The binder covers a largely helical surface of a bacterial ASCH domain-containing protein, where aromatic and other nonpolar side chains lie among acidic and polar ones. It also reaches neighbouring loops and the target's C-terminal tail. It is a 93-residue minibinder that meets this surface mostly with its strands.

Target sequence: MVFLHGSYDPHPAGRRLTPQPDRAEAWEGLEFVRVLERYRPAWGIPHAEAVFLCEDPDHLDPCGAPLDHVVEVSPEGAFTRHDQNWISRICCLLDDHTPDHPEIARAAEAYWAGHPHPDGPVWEIRCRSALVTRARPDLSLNDLEMNF

Starting binder: MEYRLILHSMQRNPEEIETEEGRIVPAYMYYAELVDEEGRRRIAGVVPLILDPEELAKGRARLRILQKASEEDAEIIRDILTRRLREKYGSRA

This is the structural model for those sequences.
């Protein structure tokens, strides 16, 4: 099982990754993060306390991971797996509904439960820390040009 | 101030949204990151990008920023995306 982490900074093998306060602060401004917190079960790792991983390199970008430096990691302790498509669904619903809407609640609960979305899955991993095992420069991307 | 915009796709398939005219069109959801001239990055919002050929052919970008960190960041994202669309498709009225 290979776990991947995207980062703004390079990380050598042996480094322990822990939650990044500046990314946690950036996420706090987004309404979907507040929705996920509202419906978080007691065992769920909050955004501010999570290191985010993927098992598939194609899932890094959809999960909002920086692709400047990609590393292989080993999660330390427990981790949970969640389908990012539920977050996309929540964001779409928040355009027309308040955060307490039943459809938003259902999507947030499905996210936390680890249920696959019908259009997915796009798996995002939450853990409290991870150990870097090696760099994956072959997976790094520095240019995000859009074809419009 | 110059910014670079990074868009991360949030899903493999588009969501469906309704235009002002009542038409259902696909929208791709993205995390938007802004990078300043010093390389500092921040999450600036969630952006539905509507890839509707009729709207693009008219030179109109219908850019909605659903989950934004600030109104300033939303305007920066809109300005960058509007410029990219004009460069790609031109300003043909």
């Amino acid at each position: 099982m290979v776990f991947l982490h995207g980062s703004y900074d390079p990380h050598p093998a042996g480094r322990r990754l822990t939650p990044q306060p500046d990314r946690a602060e950036a996420w706090e401004g987004l309404e979907f993060v507040r929705v996920l917190e509202r419906y978080r079960p007691a065992w769920g790792i909050p955004h501010a306390e999570a290191v985010f991983l993927c098992e598939d390199p194609d899932h890094l970008d959809p999960c909002g991971a920086p692709l400047d430096h990609v590393v292989e990691v080993s999660p330390e302790g427990a981790f949970t797996r969640h389908d990012q498509n539920w977050i996309s669904r929540i964001c779409c619903l928040l355009d027309d509904h308040t955060p307490d809407h039943p459809e938003i609640a259902r999507a947030a609960e499905a996210y936390w439960a680890g249920h696959p979305h019908p259009d997915g899955p796009v798996w995002e991993i939450r853990c409290r820390s991870a150990l870097v095992t090696r760099a994956r420069p072959d997976l790094s991307l520095n240019d995000l040009e859009m074809n419009f | 101030m110059e910014y670079r915009l990074i868009l991360h796709s949030m899903q493999r398939n588009p969501e469906e949204i309704e235009t002002e005219e009542g038409r259902i069109v696909p929208a791709y959801m993205y995390y938007a990151e802004l990078v300043d001239e010093e390389g500092r990055r921040r999450i600036a919002g969630v952006v539905p990008l509507i890839l509707d050929p009729e709207e693009l052919a008219k030179g109109r970008a219908r850019l909605r920023i659903l989950q934004k960190a600030s109104e300033e960041d939303a305007e920066i994202i809109r300005d960058i995306l509007t410029r990219r669309l004009r460069e790609k498709y031109g300003s043909r009225a």

All structures and effects on binding here are computed predictions, not measurements. Each mutant is made from, and compared with, the best design so far, called the parent. Residues belong to the binder unless marked as the target's.

Should I6V/R41Y/Y89R bind the target worse than the parent?

Prediction: Yes, far worse. In the parent, strand residue I6 rests on target L144, R41 lies against target Y8 and forms a salt bridge with target D68, and helix residue Y89 grazes target F148. The mutant cannot be placed reliably, and no single edit can be blamed.

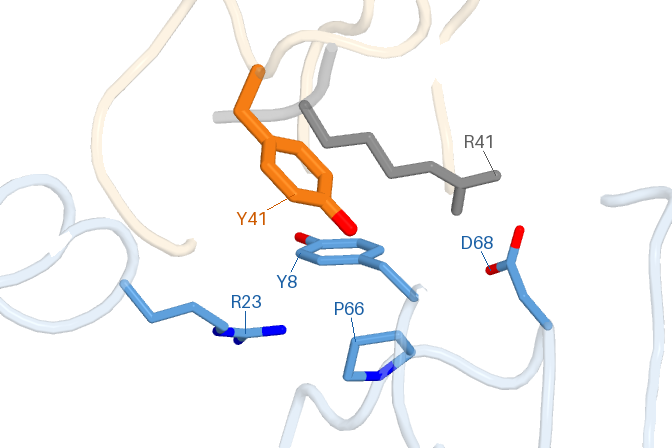
R41Y overlaid on the parent's pose near target Y8 and D68, with the old side chain gray, the new one orange and target residues blue. Throughout, dashed lines are the polar contacts of just the one model drawn; only those that persist from model to model count as bonds in the text.

Is the effect of M10F/I43E on affinity positive, negative or null?

Prediction: Strongly negative. Loop residue M10 sits against target I87 and S88, and strand residue I43 against target W27. No dependable pose emerges; a charge beside the tryptophan or a rigid ring replacing flexible methionine may fit poorly.

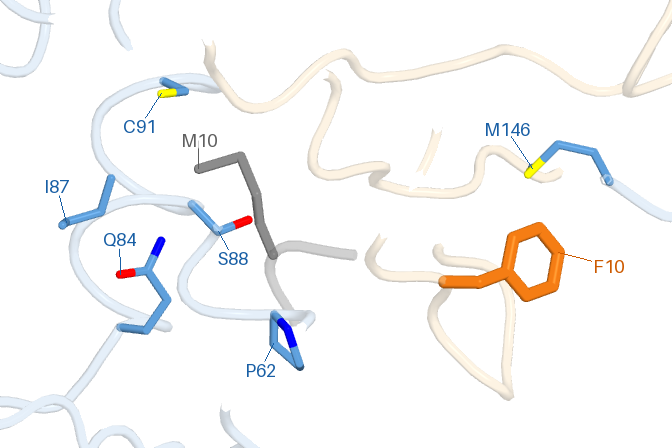
M10F overlaid on the parent's pose near target I87 and S88.

What is the likely effect of M10F/L81R?

Prediction: Likely a large loss in binding. Besides changing M10 again, this puts a charge where L81, on the second helix, meets target F148. The binding mode is uncertain. M10F now features in two losses, though never alone.

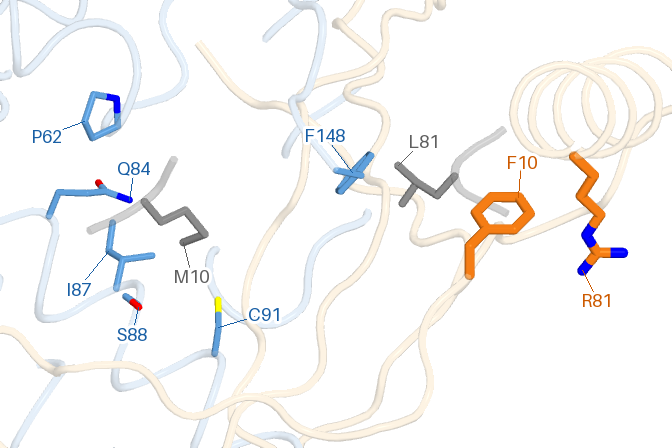
M10F/L81R overlaid on the parent's pose near target I87, S88 and F148.

Does E15D/Y31Q reduce the binder's hold on the target?

Prediction: Yes, greatly. E15, on the second strand, touches target C92. Y31, on the third, nestles among target W27, F32, C63 and G64 and hydrogen-bonds to target Q84. Glutamine probably cannot fill the ring's space, though no trustworthy pose confirms this.

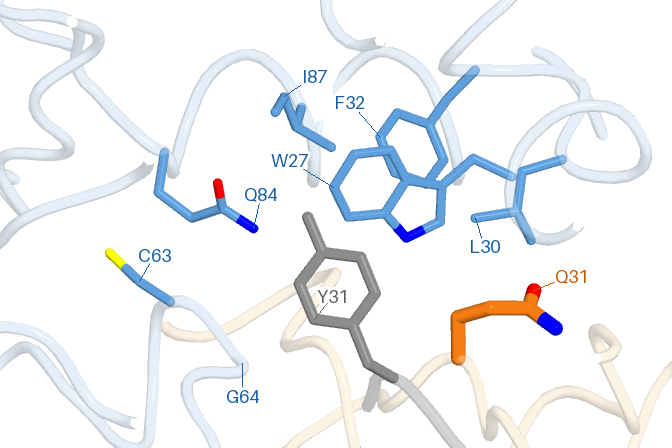
Y31Q with target W27, F32 and Q84.

How does M10D/Y31K/R41H alter recognition of the target?

Prediction: Recognition worsens sharply. Charges replace the packing side chains of M10 and Y31, and a short, mostly neutral histidine replaces the arginine paired with target D68. With no settled pose, the cost of burying charge is only a plausible explanation.

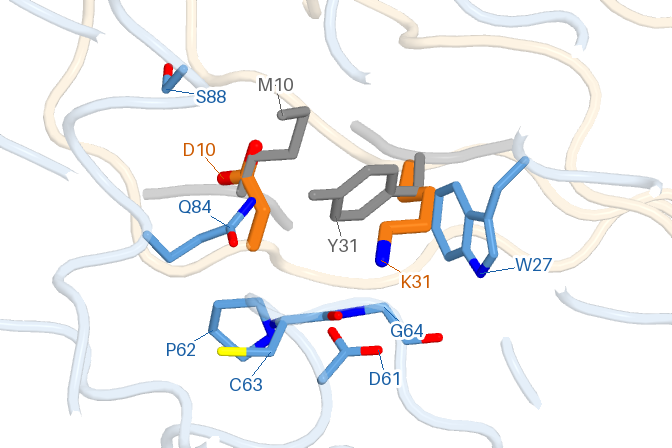
Y31K/M10D overlaid on the parent's pose near target W27, Q84 and S88.

Should Q11G/E15R bind worse than the parent?

Prediction: No, far better. Loop residue Q11 lies against target N85 and S88, whereas G11 hydrogen-bonds through its backbone to target Q84 and the backbone of target P62. R15 keeps the contact with target C92 and adds packing against target S88, a hydrogen bond to target N85 and a salt bridge with target D119. Nearby, H8 trades target D61 for hydrogen bonds to target Y8 and G64, and I6 leaves target L144.

Glycine's flexibility may let the loop settle closer, while arginine seems to suit the acidic neighbourhood. Their shares cannot be separated, and both edits are carried forward.

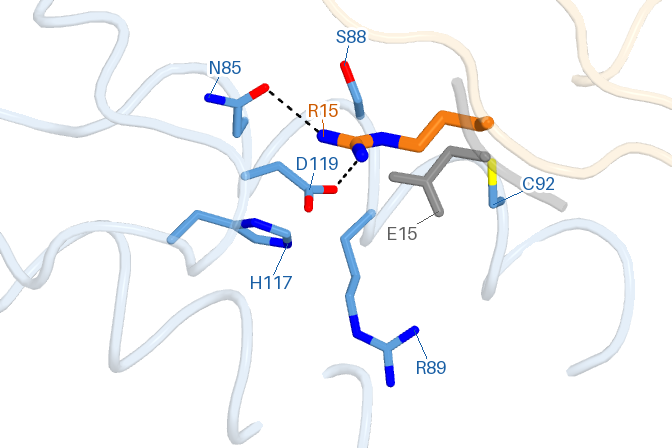
E15R with target N85, S88, C92 and D119.

Is the effect of S9P/R40N/A93F on affinity positive, negative or null?

Prediction: Strongly negative. S9, on the first strand, touches target D61 and shares a backbone hydrogen bond with target G64. Strand residue R40 and terminal A93 make no lasting target contact. The mutant has no reliable pose to reveal the cause.

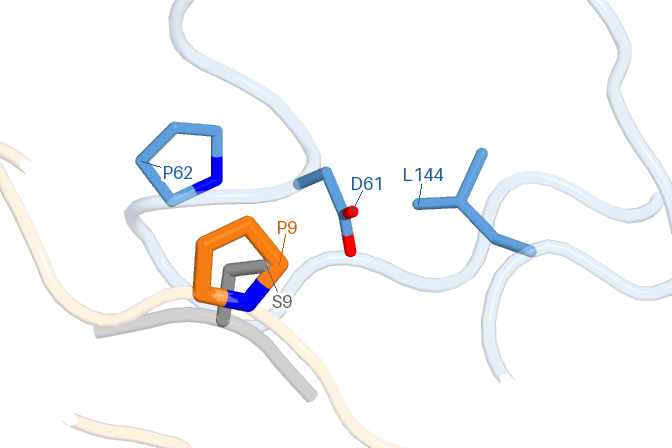
S9P with target D61, P62 and L144.

What is the likely effect of S9P/R40N?

Prediction: Likely a large loss in binding. Placement is again uncertain, so the loss does not require A93F. Proline restricts the backbone and R40N removes a positive charge, but either edit, or their combination, could be responsible.

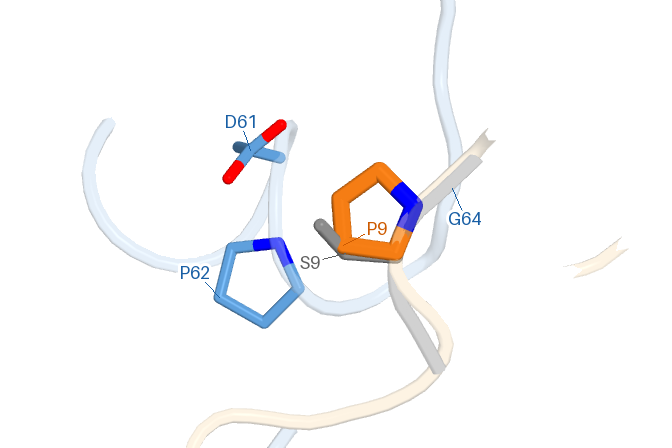
S9P overlaid on the parent's pose near target D61, P62 and G64.

Does S9V/R41Q/Q67W reduce the binder's hold?

Prediction: Yes, greatly. Q67, on the fifth strand, hydrogen-bonds to the backbone of target E31 and F32, which bulky tryptophan may be unable to do. The contacts of S9 with target D61 and R41 with target Y8 are also at risk, but no clear pose emerges.

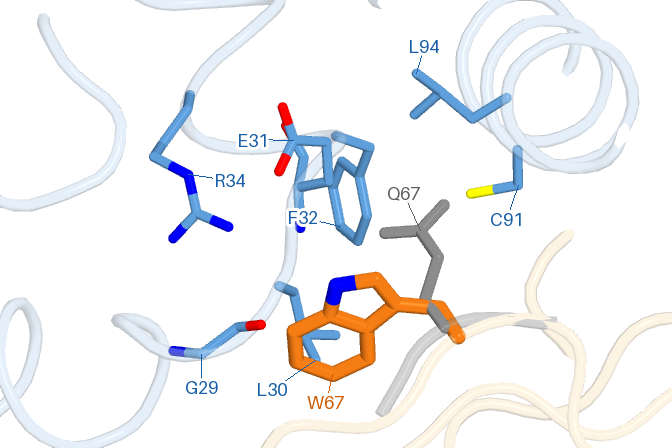
Q67W overlaid on the parent's pose near target E31, F32 and C91.

How does G11S/R15I/Y31R alter recognition?

Prediction: Recognition worsens sharply. The edits replace the glycine bonded to target P62, the arginine paired with target D119 and the ring against target W27 and F32. Any of these could explain why the mutant finds no convincing placement.

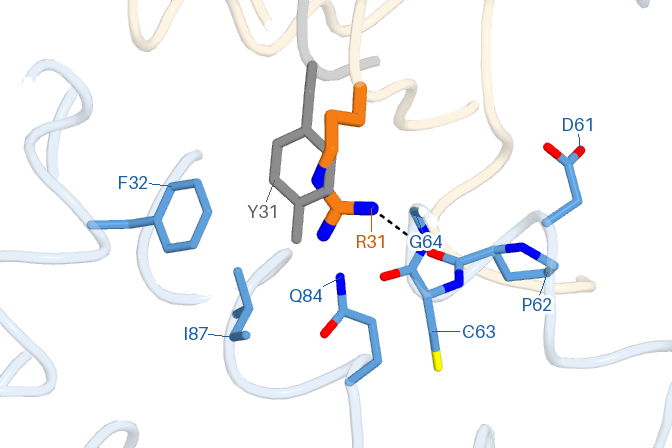
Y31R with target F32, C63 and Q84.

Should H8T/R41A/V46F bind worse than the parent?

Prediction: Yes, far worse. Strand residues H8 and R41 both hydrogen-bond to target Y8, and V46 fits against target F32 and C91. The shorter replacements may not reach and phenylalanine may crowd its site, although the pose is unresolved.

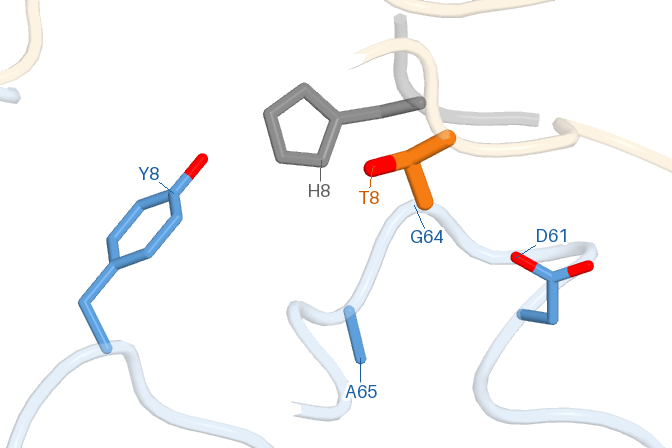
H8T with target Y8, D61 and G64.

Is the effect of I6F/S9D on affinity positive, negative or null?

Prediction: Strongly negative. F6 gains packing against target L144, but D9 only brushes target D61 and P62, without serine's backbone bond to target G64. G11 also loses its bond to target P62. These backbone losses may together outweigh the new packing.

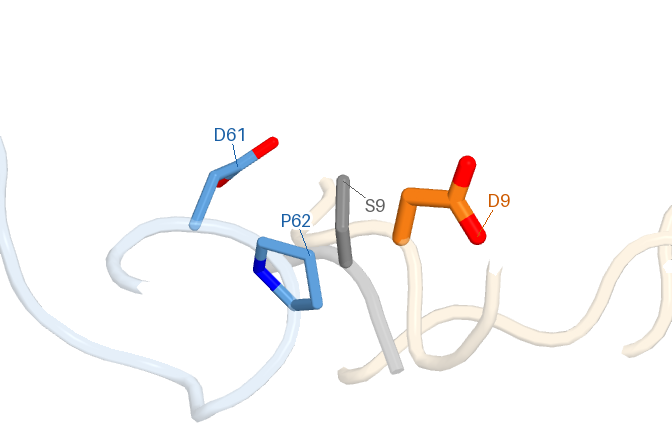
S9D with target D61 and P62.

What is the likely effect of E33D/I43G/L66M?

Prediction: Likely a large loss in binding. On the parent's strands, E33 hydrogen-bonds to target Y8, I43 covers target W27 and L30, and L66 meets target D95. Aspartate may fall short and glycine offers no side chain for packing, but no firm pose supports either inference.

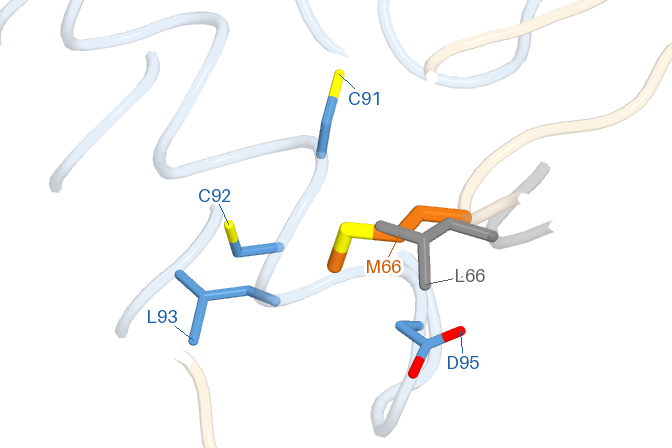
L66M with target C91, C92 and D95.

Does L7F/R41Y/R42S reduce the binder's hold?

Prediction: Yes, greatly. Among these strand residues, L7 leans on target F148, R41 bonds to target Y8, and R42 hardly reaches target A26. The mutant's placement is uncertain. Every replacement of R41 so far accompanies a loss, always alongside other edits.

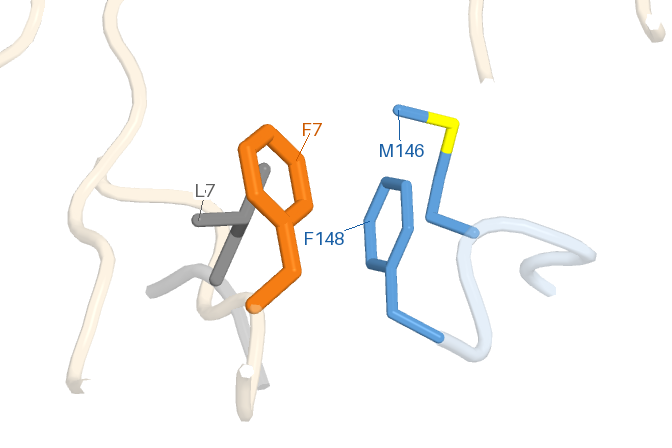
L7F with target M146 and F148.

How does N13R/E33Y/I43V alter recognition?

Prediction: Recognition worsens sharply. Loop residue N13 hydrogen-bonds to the backbone of target D119, E33 bonds to target Y8, and I43 covers target W27. Disturbed bonds or reduced packing may contribute, but there is no dependable pose to inspect.

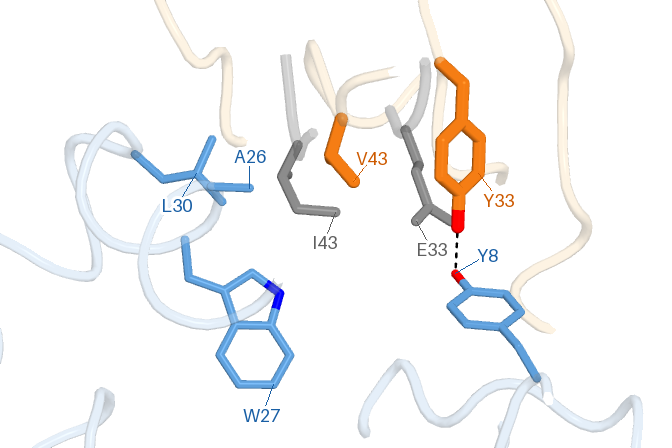
I43V/E33Y with target Y8, W27 and L30.

Should S9P/P48A/K88V bind worse than the parent?

Prediction: No, better. P9 gives up serine's backbone bond to target G64 and only skims target D61 and P62. Strand position 48 makes no lasting target contact before or after, and helix position 88 still just grazes target F148. Elsewhere, H8 returns from target Y8 and G64 to target D61, and the backbone of R12 gains a hydrogen bond to target N85.

The edited residues' own contacts do not explain the gain. Still, S9P is evidently tolerated in this company, so the earlier losses cannot simply be assigned to proline. All three edits are carried forward.

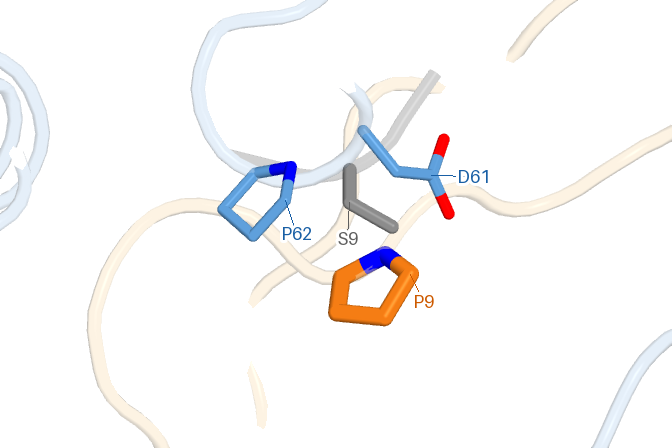
S9P with target D61 and P62.

Is the effect of R15K/R64I/K68D on affinity positive, negative or null?

Prediction: Strongly negative. R15 links target N85 and D119. On the fifth strand, R64 pairs with target D95, while K68 brushes target G29 and L30. Removing positive charge probably suits this acidic surface poorly, and lysine may not reproduce arginine's bonds, though the pose is unresolved.

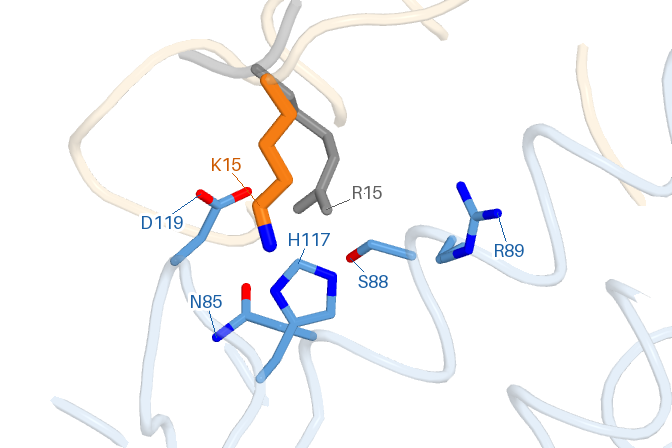
R15K overlaid on the parent's pose near target N85 and D119.

What is the likely effect of P9K/Y31F/L66I?

Prediction: Likely a large loss in binding. K9, like proline, scarcely meets the target. F31 keeps the ring's packing but lacks the hydrogen bond to target Q84, and I66 loses target C92. R12 also loses its bonds to target N85 and D119. The tyrosine hydroxyl may therefore matter, but this mutant does not isolate it.

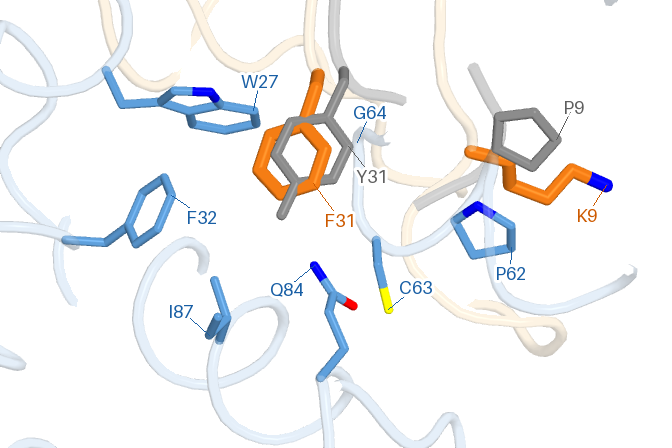
Y31F/P9K with target W27, F32, P62 and Q84.

The best design overall carries S9P/Q11G/E15R/P48A/K88V and is predicted to bind far better than the start, with a confidently modelled interface.

Final binder: MEYRLILHPMGRNPREIETEEGRIVPAYMYYAELVDEEGRRRIAGVVALILDPEELAKGRARLRILQKASEEDAEIIRDILTRRLREVYGSRA

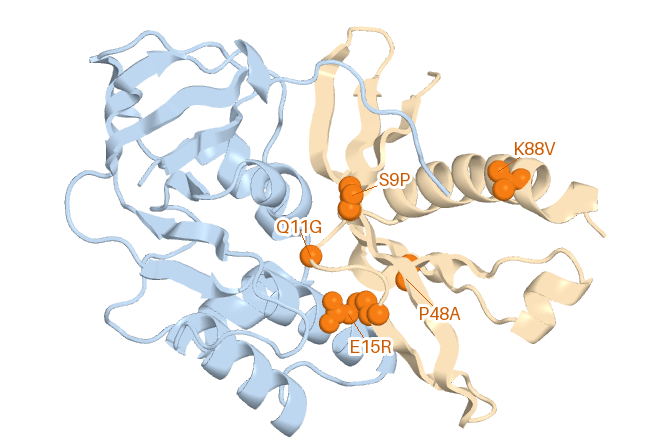
The whole final complex, with the target pale blue, the binder pale orange and side chains that differ from the start as orange spheres.

For this target, the predictions favor a tyrosine at binder position 31, with its ring against target W27 and F32 and a hydrogen bond to target Q84. Around it they favor nonpolar, nonaromatic side chains at 10, 43, 46 and 66, while leucines at 7, 49, 81 and 85 gather around target F148.

The largest predicted gain comes from glycine at 11 together with arginine at 15. Arginines at 15, 41 and 64 pair with target D119, D68 and D95, respectively. H8, E33 and Q67 supply hydrogen bonds to target D61, target Y8 and the backbone of target E31 and F32.

The predictions argue against replacing Y31, putting charge at packing positions 10, 43 or 81, and giving up the salt-bridging arginines. Because every mutant combines edits, these are inferences about individual positions, and an edit such as S9P can fare differently depending on its partners.